# Shaping an antibody to a bacterial DNA methyltransferase

The surface this antibody Fv covers consists of a helix near the target's C-terminus, an adjoining loop and the tip of an earlier helix. The target is a bacterial methylated-DNA--protein-cysteine methyltransferase, a DNA repair protein. Every structure and outcome here is a model's prediction, plausible but untested by experiment.

Target sequence: MTDKTASELKEYFSGRRKSFDIPLAPQGTQFQRNVWDALCQIPYGETRTYKEIAKAIGKPNASRAVGMANNKNSILLLIPCHRVIGSNGSLVGYAGGIDIKEKLLQLEQNNKFTEE

Starting binder: VH: DVQLQESGPSLVKPSQTLSLTCSVTGDSISRNFWSWIRKFPGNRLEYMGYVFGGRTTYYNPSLKSRISITRDTSKNQYYLDLNSVTTEDTATYYCANLGRSYWGQGTLVTVSA VL: DIVLTQSPATLSVTPGNSVSLSCRASQSVGNFLHWYQQKSHESPRLLIKYVTTLESGIPSRFRGRGRGTRFRLSINSVETEDFGMYFCQQSNRRPYTFGGGTKLEIK

Predicted complex (target, then binder):
Amino acid sequence: MTDKTASELKEYFSGRRKSFDIPLAPQGTQFQRNVWDALCQIPYGETRTYKEIAKAIGKPNASRAVGMANNKNSILLLIPCHRVIGSNGSLVGYAGGIDIKEKLLQLEQNNKFTEE
Amino acid sequence: DVQLQESGPSLVKPSQTLSLTCSVTGDSISRNFWSWIRKFPGNRLEYMGYVFGGRTTYYNPSLKSRISITRDTSKNQYYLDLNSVTTEDTATYYCANLGRSYWGQGTLVTVSA
Amino acid sequence: DIVLTQSPATLSVTPGNSVSLSCRASQSVGNFLHWYQQKSHESPRLLIKYVTTLESGIPSRFRGRGRGTRFRLSINSVETEDFGMYFCQQSNRRPYTFGGGTKLEIK
């Protein structure tokens, strides 16, 4: 954990930081890395369904496998897996717990238009 | 610009169900957290609960056996039902979005025989 | 439940002077602490979110700070439009709770 990472997290939790300037090299299968790359493209304050992510990586029938890759994300916040929701709009699955997922979604939605 | 407006009866008898509607314009209720909050006489505020997406709800445990928050996305409305009311439920009821940046005007509901 | 205790209950101030309002939480609320203003016959208005972040359209004379369980709202050079009730609210732990309020009134 670097001083830069701690500083950026502090700014994120105040609602003023929308993206992280921190290099990532997550380990996983090619499918998992494709999923995580697609997660990083979800804009701050927005959400996508598991089906939408599956389509974005060229595997439209892989929604369940996307969910499993999402749960294998070891770099919470920096890879924004909290931004993925069920196709009916429900909150399901998050490695840090549903309570934390709700708080992160609330924070981002509350600050979508906050000046950085 | 987002606007919220509460509607429903201003007088409810004890033991009945208090039912309120929040009508939302300028944003879709299908993607955010939408809340009910009430203010009692004496300026005490209580967060009652919220709805998010299709099926996700949260209710204040003090109200959990009596409260229901539902929505109708085709009308862009969400609803409060509070069962078995007593005079202690007399309050001004507000709907508000997740960030609480947008609030309805509030509607006073009096519970009286 | 997390109890938020606001003090003072009433604060009398001459316009132009500065004030500071206190909110203490019964346990840590992290950064999930917010401030609202409510004037007579109006809905609450969000002033500050996540301890320090000013809501859009709120004058810069409002400032929030705090750590752990202790939080303050400052108003530099109070204006006549600032009189009313002020509430803190936490969203760290359900149920979300409000403080009892501080009334800011003209001296």
């Amino acid at each position: 954990m670097t001083d830069k990472t701690a500083s950026e997290l502090k700014e994120y939790f105040s609602g003023r930081r929308k993206s992280f300037d921190i290099p990532l090299a997550p380990q996983g299968t090619q499918f998992q890395r494709n999923v995580w790359d697609a997660l990083c493209q979800i804009p701050y304050g927005e959400t996508r369904t598991y089906k939408e992510i599956a389509k974005a990586i060229g595997k439209p029938n892989a929604s369940r496998a996307v969910g499993m890759a999402n749960n294998k994300n070891s770099i919470l916040l920096l890879i924004p897996c909290h931004r993925v929701i069920g196709s009916n709009g429900s909150l399901v699955g998050y490695a840090g717990g549903i309570d934390i997922k709700e708080k992160l979604l609330q924070l981002e939605q509350n600050n979508k238009f906050t000046e950085e | 610009d987002v606007q919220l407006q509460e509607s429903g009866p201003s007088l409810v008898k004890p033991s009945q169900t208090l039912s309120l509607t929040c009508s939302v314009t300028g944003d879709s209720i299908s993607r955010n957290f939408w809340s009910w909050i009430r203010k009692f006489p004496g300026n005490r505020l209580e967060y009652m609960g919220y709805v998010f997406g299709g099926r996700t709800t949260y209710y204040n445990p003090s109200l959990k056996s009596r409260i229901s928050i539902t929505r109708d996305t085709s009308k862009n409305q969400y609803y409060l039902d509070l069962n078995s009311v007593t005079t202690e439920d007399t309050a001004t009821y507000y709907c508000a979005n997740l960030g609480r940046s947008y609030w309805g005007q509030g509607t006073l509901v009096t519970v009286s025989a | 439940d997390i109890v938020l205790t606001q003090s003072p209950a009433t604060l009398s101030v001459t316009p132009g002077n500065s004030v500071s309002l206190s909110c203490r939480a019964s346990q840590s609320v992290g950064n999930f602490l917010h401030w609202y203003q409510q004037k007579s016959h109006e809905s609450p208005r969000l002033l500050i979110k996540y301890v320090t972040t000013l809501e859009s359209g709120i004058p810069s004379r409002f400032r929030g700070r705090g750590r752990g369980t202790r939080f303050r709202l400052s108003i530099n050079s109070v204006e006549t439009e600032d009189f009313g009730m002020y509430f803190c609210q936490q969203s760290n732990r359900r149920p979300y709770t409000f403080g009892g309020g501080t009334k800011l009134e003209i001296k």

Binder residues carry H: for the heavy chain or L: for the light chain, while target residues have no prefix. Numbering is sequential along each chain, not by an antibody scheme. The main helix displays E102 through N111, the loop includes N88 through L91, and the earlier helix offers F13 and S14. Each mutant is built on and compared with the current lead, initially the starting binder.

## Aromatic contacts and their surroundings

The first mutant combines H:G54L and L:Y50Q. H:G54 only grazes N88 and G89, while L:Y50 rests against S14, L107 and N111 and hydrogen-bonds to N110. These substitutions in the binder are predicted to weaken binding greatly. No reliable bound arrangement emerges. Glutamine may be a poor stand-in for a flat ring, or leucine may crowd the target loop.

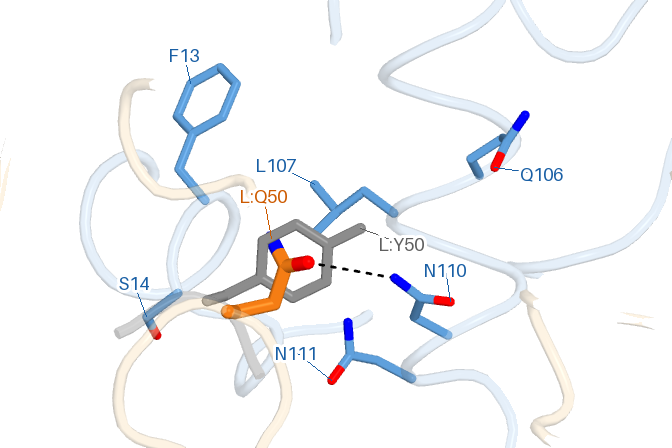
L:Y50Q near S14, L107, N110 and N111, with the old side chain gray, the new one orange and target residues blue. These views use one predicted model apiece and draw its polar contacts as dashes; the text goes by what most predictions agree on, which may be fewer bonds.

Next come H:R31G, at a residue with no lasting contact, and L:F32Y, at a ring lying against K103. The pair likely makes a much looser binder than the current lead. The tyrosine still meets K103, but the antibody shifts, parting H:F33 from E102 and H:F52 from L91 while gaining contacts with Q109 and T47. Either glycine's flexibility or the added hydroxyl could be responsible.

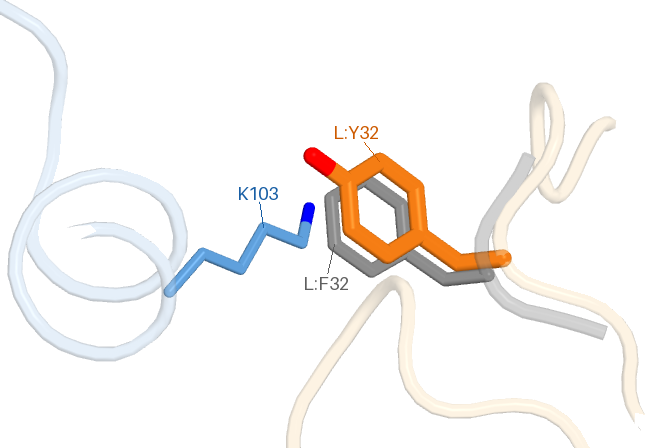
L:F32Y beside K103, with the old binder laid onto the new pose.

H:F52V shrinks a ring that touches L91 and L105, and L:Y50F removes the hydroxyl from the tyrosine bonded to N110. Here the substitutions sharply lower predicted binding. The model cannot place the antibody with confidence, perhaps because both hydrophobic coverage and a polar anchor are lost.

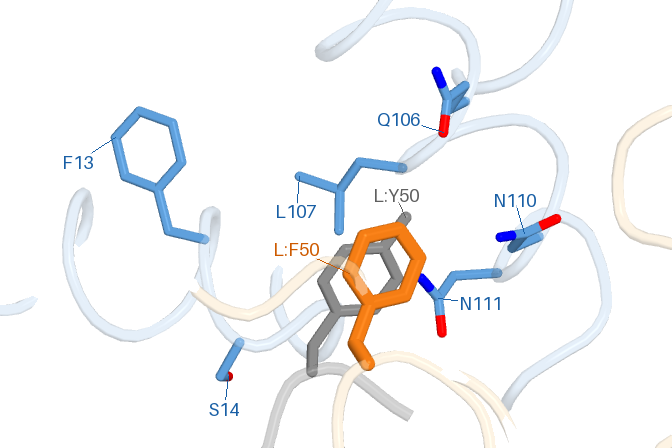
L:Y50F among S14, L107, N110 and N111.

## Heavy-chain loops facing N88 and Q109

H:N32G removes a side chain lying against Q109, while H:G54E adds one at the faint contact with N88 and G89. The bottom line is far poorer predicted binding, with no dependable docking. Moving a glycine from one loop to another may disturb the shapes of both.

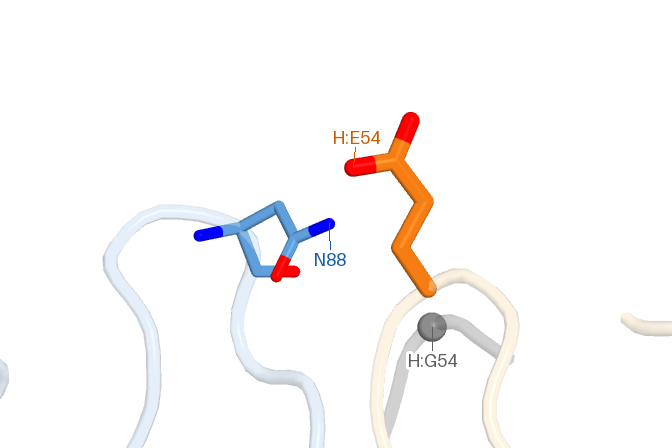
H:G54E next to N88.

H:R55S and H:G99R change residues that merely brush N88 and N110, respectively. Following these substitutions, the binder is expected to bind much less tightly. The serine skims N88 and S90. The arginine leans on Q109 and makes a backbone hydrogen bond to N110, but it also comes close to K112. Repulsion between these positive charges may outweigh the added contacts.

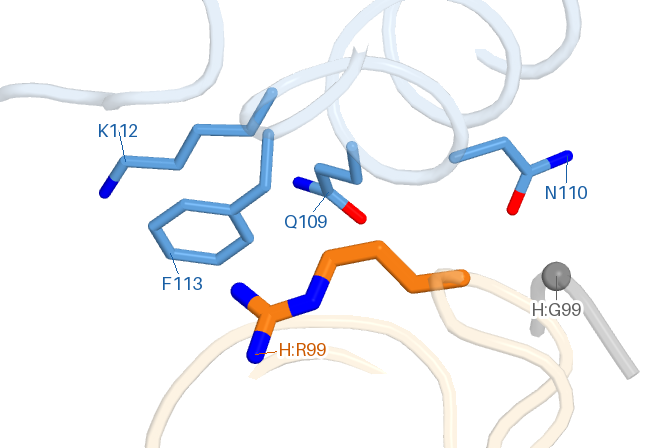
H:G99R with Q109, N110, K112 and F113.

Another mutant pairs H:N32K, at the Q109 contact, with H:G99N, at the glycine near N110. Assuming the binder acquires both, the complex is predicted to be more stable, and this mutant becomes the current lead. H:N99 hydrogen-bonds to Q106 and N110 and nestles against Q109, which H:K32 hardly reaches. H:R31 gains a salt bridge with E52 and a backbone bond to Q109, although the light chain gives up some contact with N111 and S14. A short, neutral amide plausibly suits this amide-rich helix face, but the lysine may also contribute.

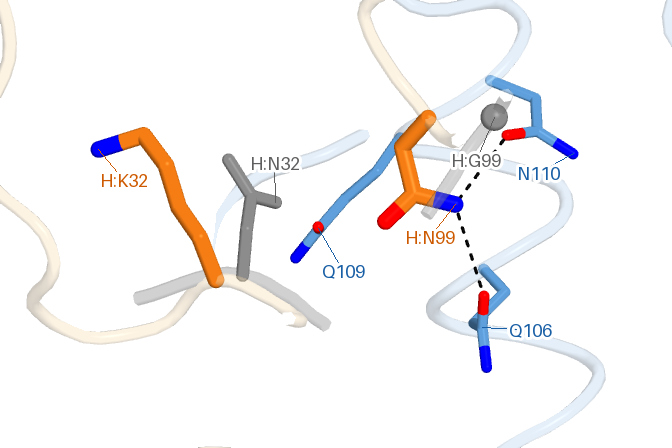
H:G99N and H:N32K beside Q106, Q109 and N110.

## Around E102, K103 and the adjoining loop

H:F33W enlarges a ring that now spans E102, L105, Q106 and Q109, and H:R55V replaces a residue just skirting S90. Together in the binder, they greatly weaken predicted binding. No convincing complex forms in the model. Tryptophan may not fit the phenylalanine's seat, or branched valine may strain its loop.

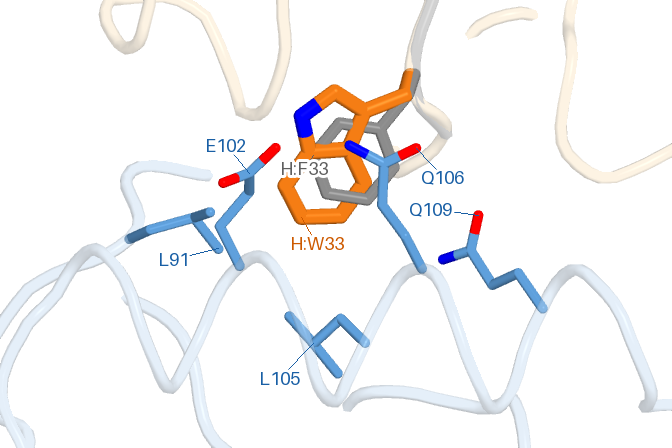
H:F33W near E102, L105, Q106 and Q109, with the mutant laid onto the earlier design's pose.

H:Y50F alters the heavy-chain tyrosine that touches and hydrogen-bonds to E102. It comes with H:G54K, whose glycine now bonds to N88 backbone to backbone. These likely make the binder looser than the current lead. The lysine keeps the backbone bond and the phenylalanine still touches E102, but the hydrogen bond to that carboxylate disappears. The missing hydroxyl is a reasonable suspect, though lysine may carry its own cost.

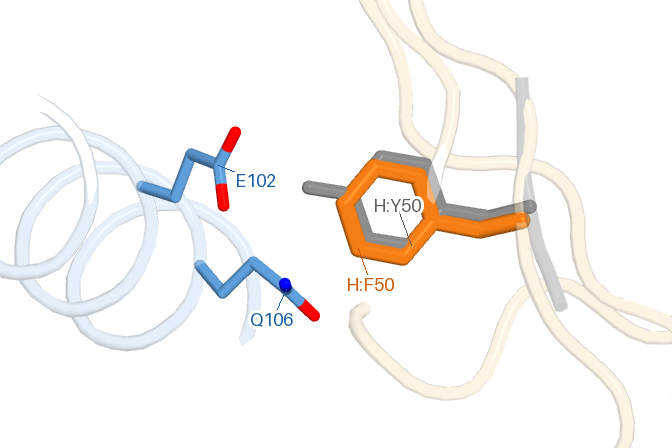
H:Y50F beside E102 and Q106.

H:R31L replaces an arginine that bonds to the T47 backbone, pairs with E52, lies against I85 and reaches Q109 through its own backbone. H:R55K accompanies it at the marginal S90 contact. Here predicted binding drops steeply, and the binder's placement becomes uncertain. Leucine can supply neither the charge nor the side-chain hydrogen bonds, which probably matters more than the conservative switch to lysine.

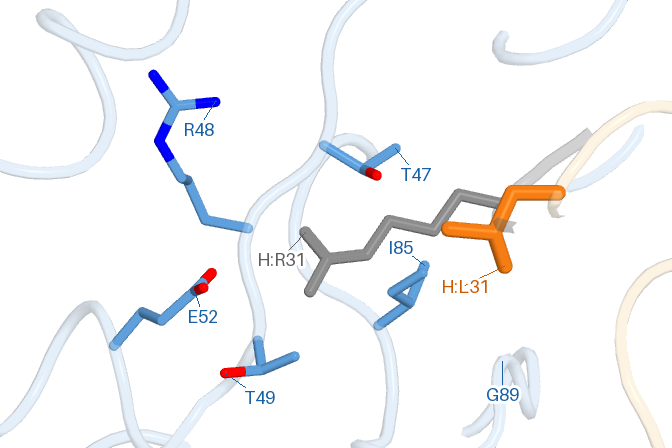
H:R31L near T47, E52 and I85.

H:G54D changes the glycine bonded to N88, and L:F32L changes the ring against K103. The predicted bottom line is much poorer binding, without a trustworthy bound structure. Leucine may cover the lysine's hydrocarbon stem less well than a ring does, and aspartate may disfavor the loop's shape.

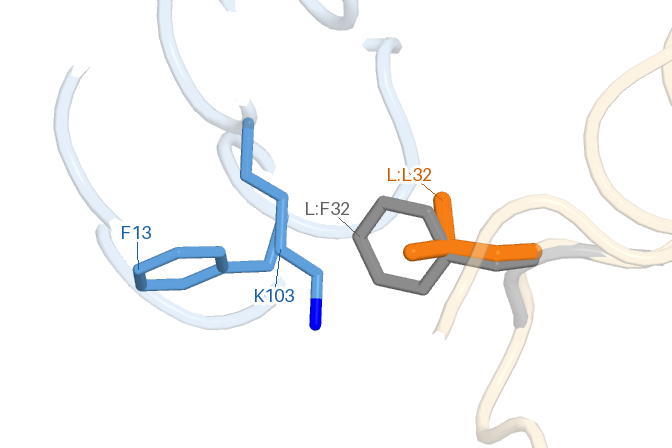
L:F32L near F13 and K103, with the mutant laid onto the earlier design's pose.

H:F52V returns, its ring now against I85 and L91, this time with L:F32E at the K103 contact. Following this pair, the binder is expected to hold the target far less tightly. The model finds no settled arrangement. Glutamate could in principle pair with K103, but any such attraction seems unable to offset the removal of both rings.

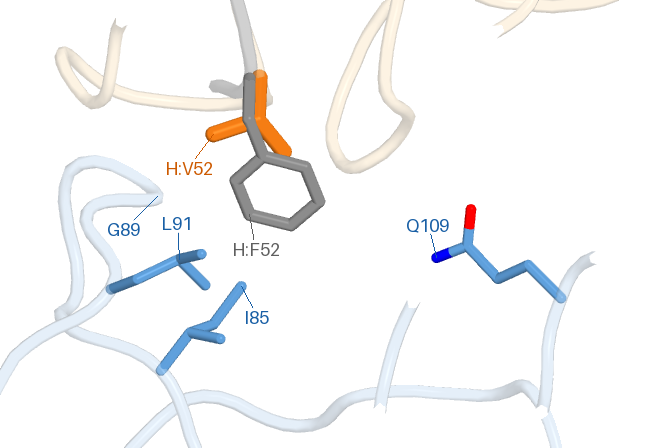
H:F52V near I85, G89 and L91, with the mutant laid onto the earlier design's pose.

## The rim and the N110 end of the helix

H:S101D and L:G30S both alter residues that have no persistent contact with the target. Assuming the binder takes on both, the modelled complex is more stable, and they pass into the current lead. Neither new residue makes a steady contact, and the backbone bond from H:G54 to N88 is lost. The contacts do not explain this gain.

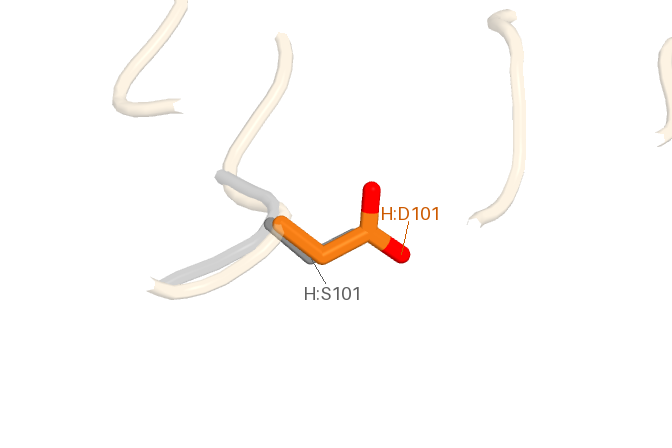
H:S101D, with no target residue close enough to be drawn.

H:N99H replaces the asparagine that bonds to Q106 and N110 and touches Q109. L:Y96R replaces a tyrosine currently bonded to E102 and Q106. This combination in the binder is predicted to weaken binding severely, and it yields no credible docking. Both substitutions disturb partners of Q106, where hydrogen-bond geometry may be exacting.

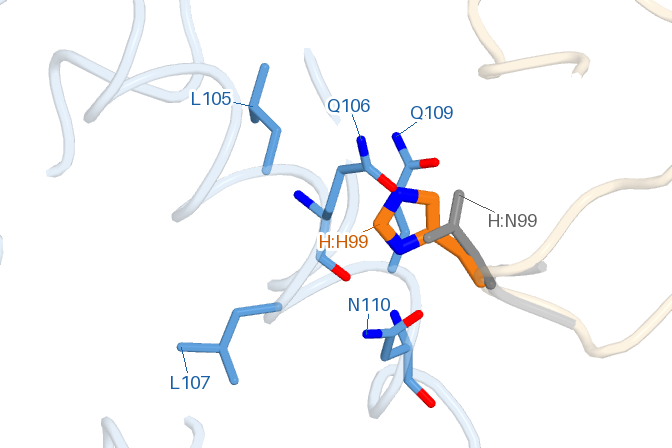
H:N99H near Q106, Q109 and N110, with the mutant laid onto the earlier design's pose.

H:R55A trims an arginine that scarcely meets N88. L:Y50H swaps the ring that lies along L107, N110 and N111 and bonds to N110. The pair likely makes a tighter binder, and the mutant takes over as the current lead. Histidine hydrogen-bonds to both N110 and N111. Alanine tucks against N88 and S90, and its backbone and that of H:G54 now bond to the N88 backbone. H:T56 moves its hydrogen bond from the L91 backbone to that of G89. A small side chain may let the two loops draw together, while histidine offers both a ring and polar atoms. Their separate contributions are unknown.

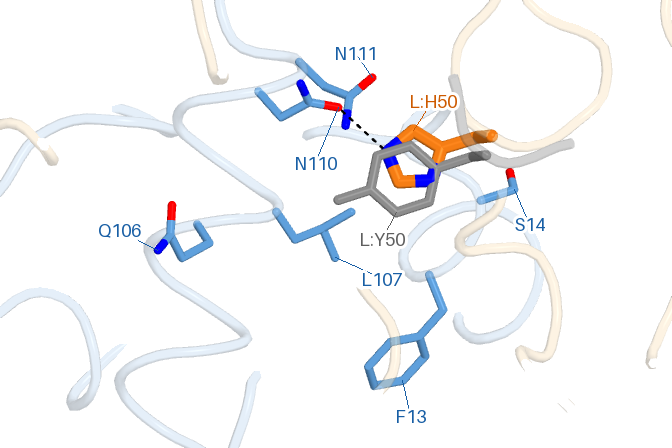
L:Y50H among L107, N110 and N111.

## The loop-to-loop contact and the Q106 face

H:G54Y puts a ring on the glycine bonded to N88. H:T56V removes the hydroxyl from a threonine that bonds to the G89 backbone and touches L91. Here the substitutions lower predicted binding by a wide margin. Tyrosine keeps the backbone bond and rests on N88, and valine meets S90 and L91. However, the G89 bond is gone and H:A55 leaves S90. Added nonpolar contact apparently cannot replace the close polar fit.

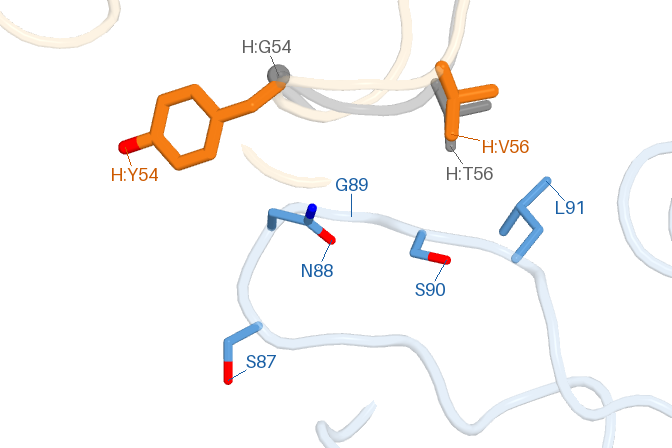
H:T56V and H:G54Y along N88, G89, S90 and L91.

H:F33D replaces the ring spanning E102, L105, Q106 and Q109, and H:T56V again changes the partner of G89 and L91. The bottom line is a large predicted loss of binding, with no well-defined complex. Aspartate would probably leave L105 uncovered and bring a negative charge close to E102, on top of any cost from valine.

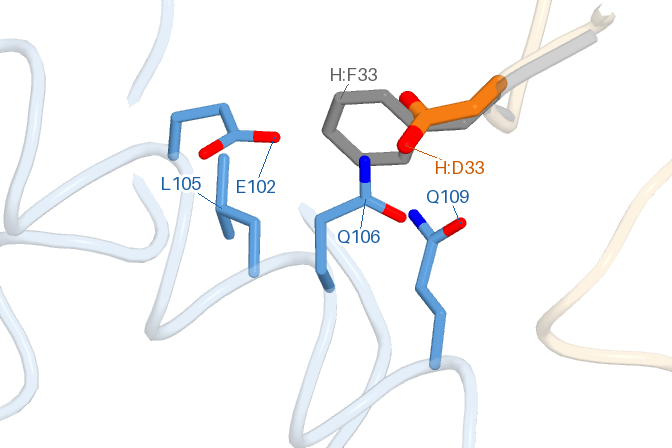
H:F33D near E102, L105, Q106 and Q109, with the mutant laid onto the earlier design's pose.

H:F33R puts a positive charge at that same helix contact, while L:Y96F removes the hydroxyl bonded to Q106. Following these substitutions, the binder is predicted to bind far less tightly. Its position on the target is again unresolved. Arginine might complement E102, but it probably cannot reproduce the ring's fit, and Q106 would also lose a hydrogen-bond partner.

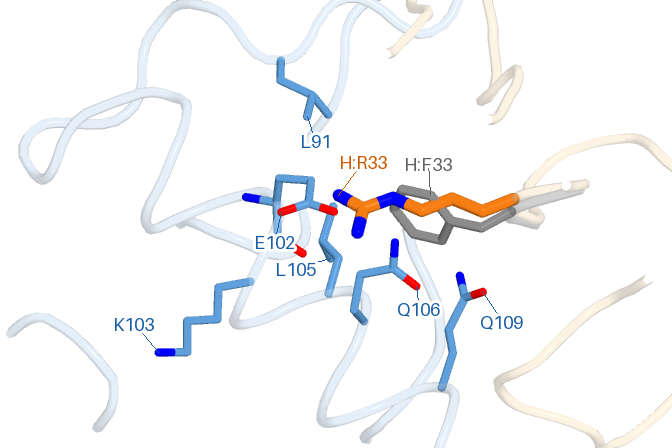
H:F33R near E102, L105, Q106 and Q109, with the mutant laid onto the earlier design's pose.

## What this target wants

The best design overall carries H:N32K, H:R55A, H:G99N, H:S101D, L:G30S and L:Y50H. It is predicted to bind far better than the starting binder, with a confidently modelled interface.

Final binder: VH: DVQLQESGPSLVKPSQTLSLTCSVTGDSISRKFWSWIRKFPGNRLEYMGYVFGGATTYYNPSLKSRISITRDTSKNQYYLDLNSVTTEDTATYYCANLNRDYWGQGTLVTVSA VL: DIVLTQSPATLSVTPGNSVSLSCRASQSVSNFLHWYQQKSHESPRLLIKHVTTLESGIPSRFRGRGRGTRFRLSINSVETEDFGMYFCQQSNRRPYTFGGGTKLEIK

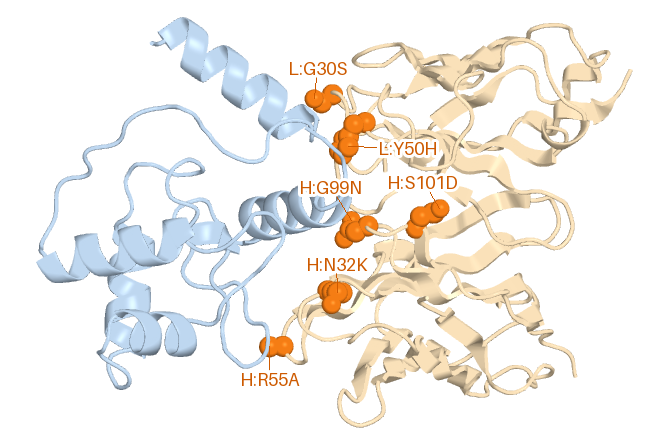
The whole final complex, with the target pale blue, the binder pale orange and side chains that differ from the start shown as orange spheres.

Because the substitutions come in pairs, preferences at single positions remain inferences. The predictions favor phenylalanine at three places: H:F33 across the main helix, H:F52 against I85, G89 and L91, and L:F32 against K103 and L107.

Around these rings, they favor well-placed polar groups. The H:Y50 hydroxyl serves E102, L:Y96 and H:N99 serve Q106, and L:H50 bonds to N110 and N111. H:R31 supplies a positive charge for E52. L:K49, L:N92 and L:R94 add polar contacts with T114, K103 and D99, respectively, though none of them is varied here. Against N88 through L91, the preferred pattern is small residues that can reach the target's backbone: H:G54, H:A55 and the hydroxyl-bearing H:T56.

The predictions argue against resizing or charging the three phenylalanines, removing hydrogen-bonding hydroxyls without a polar replacement, adding a side chain at H:G54, and placing a positive charge near K112.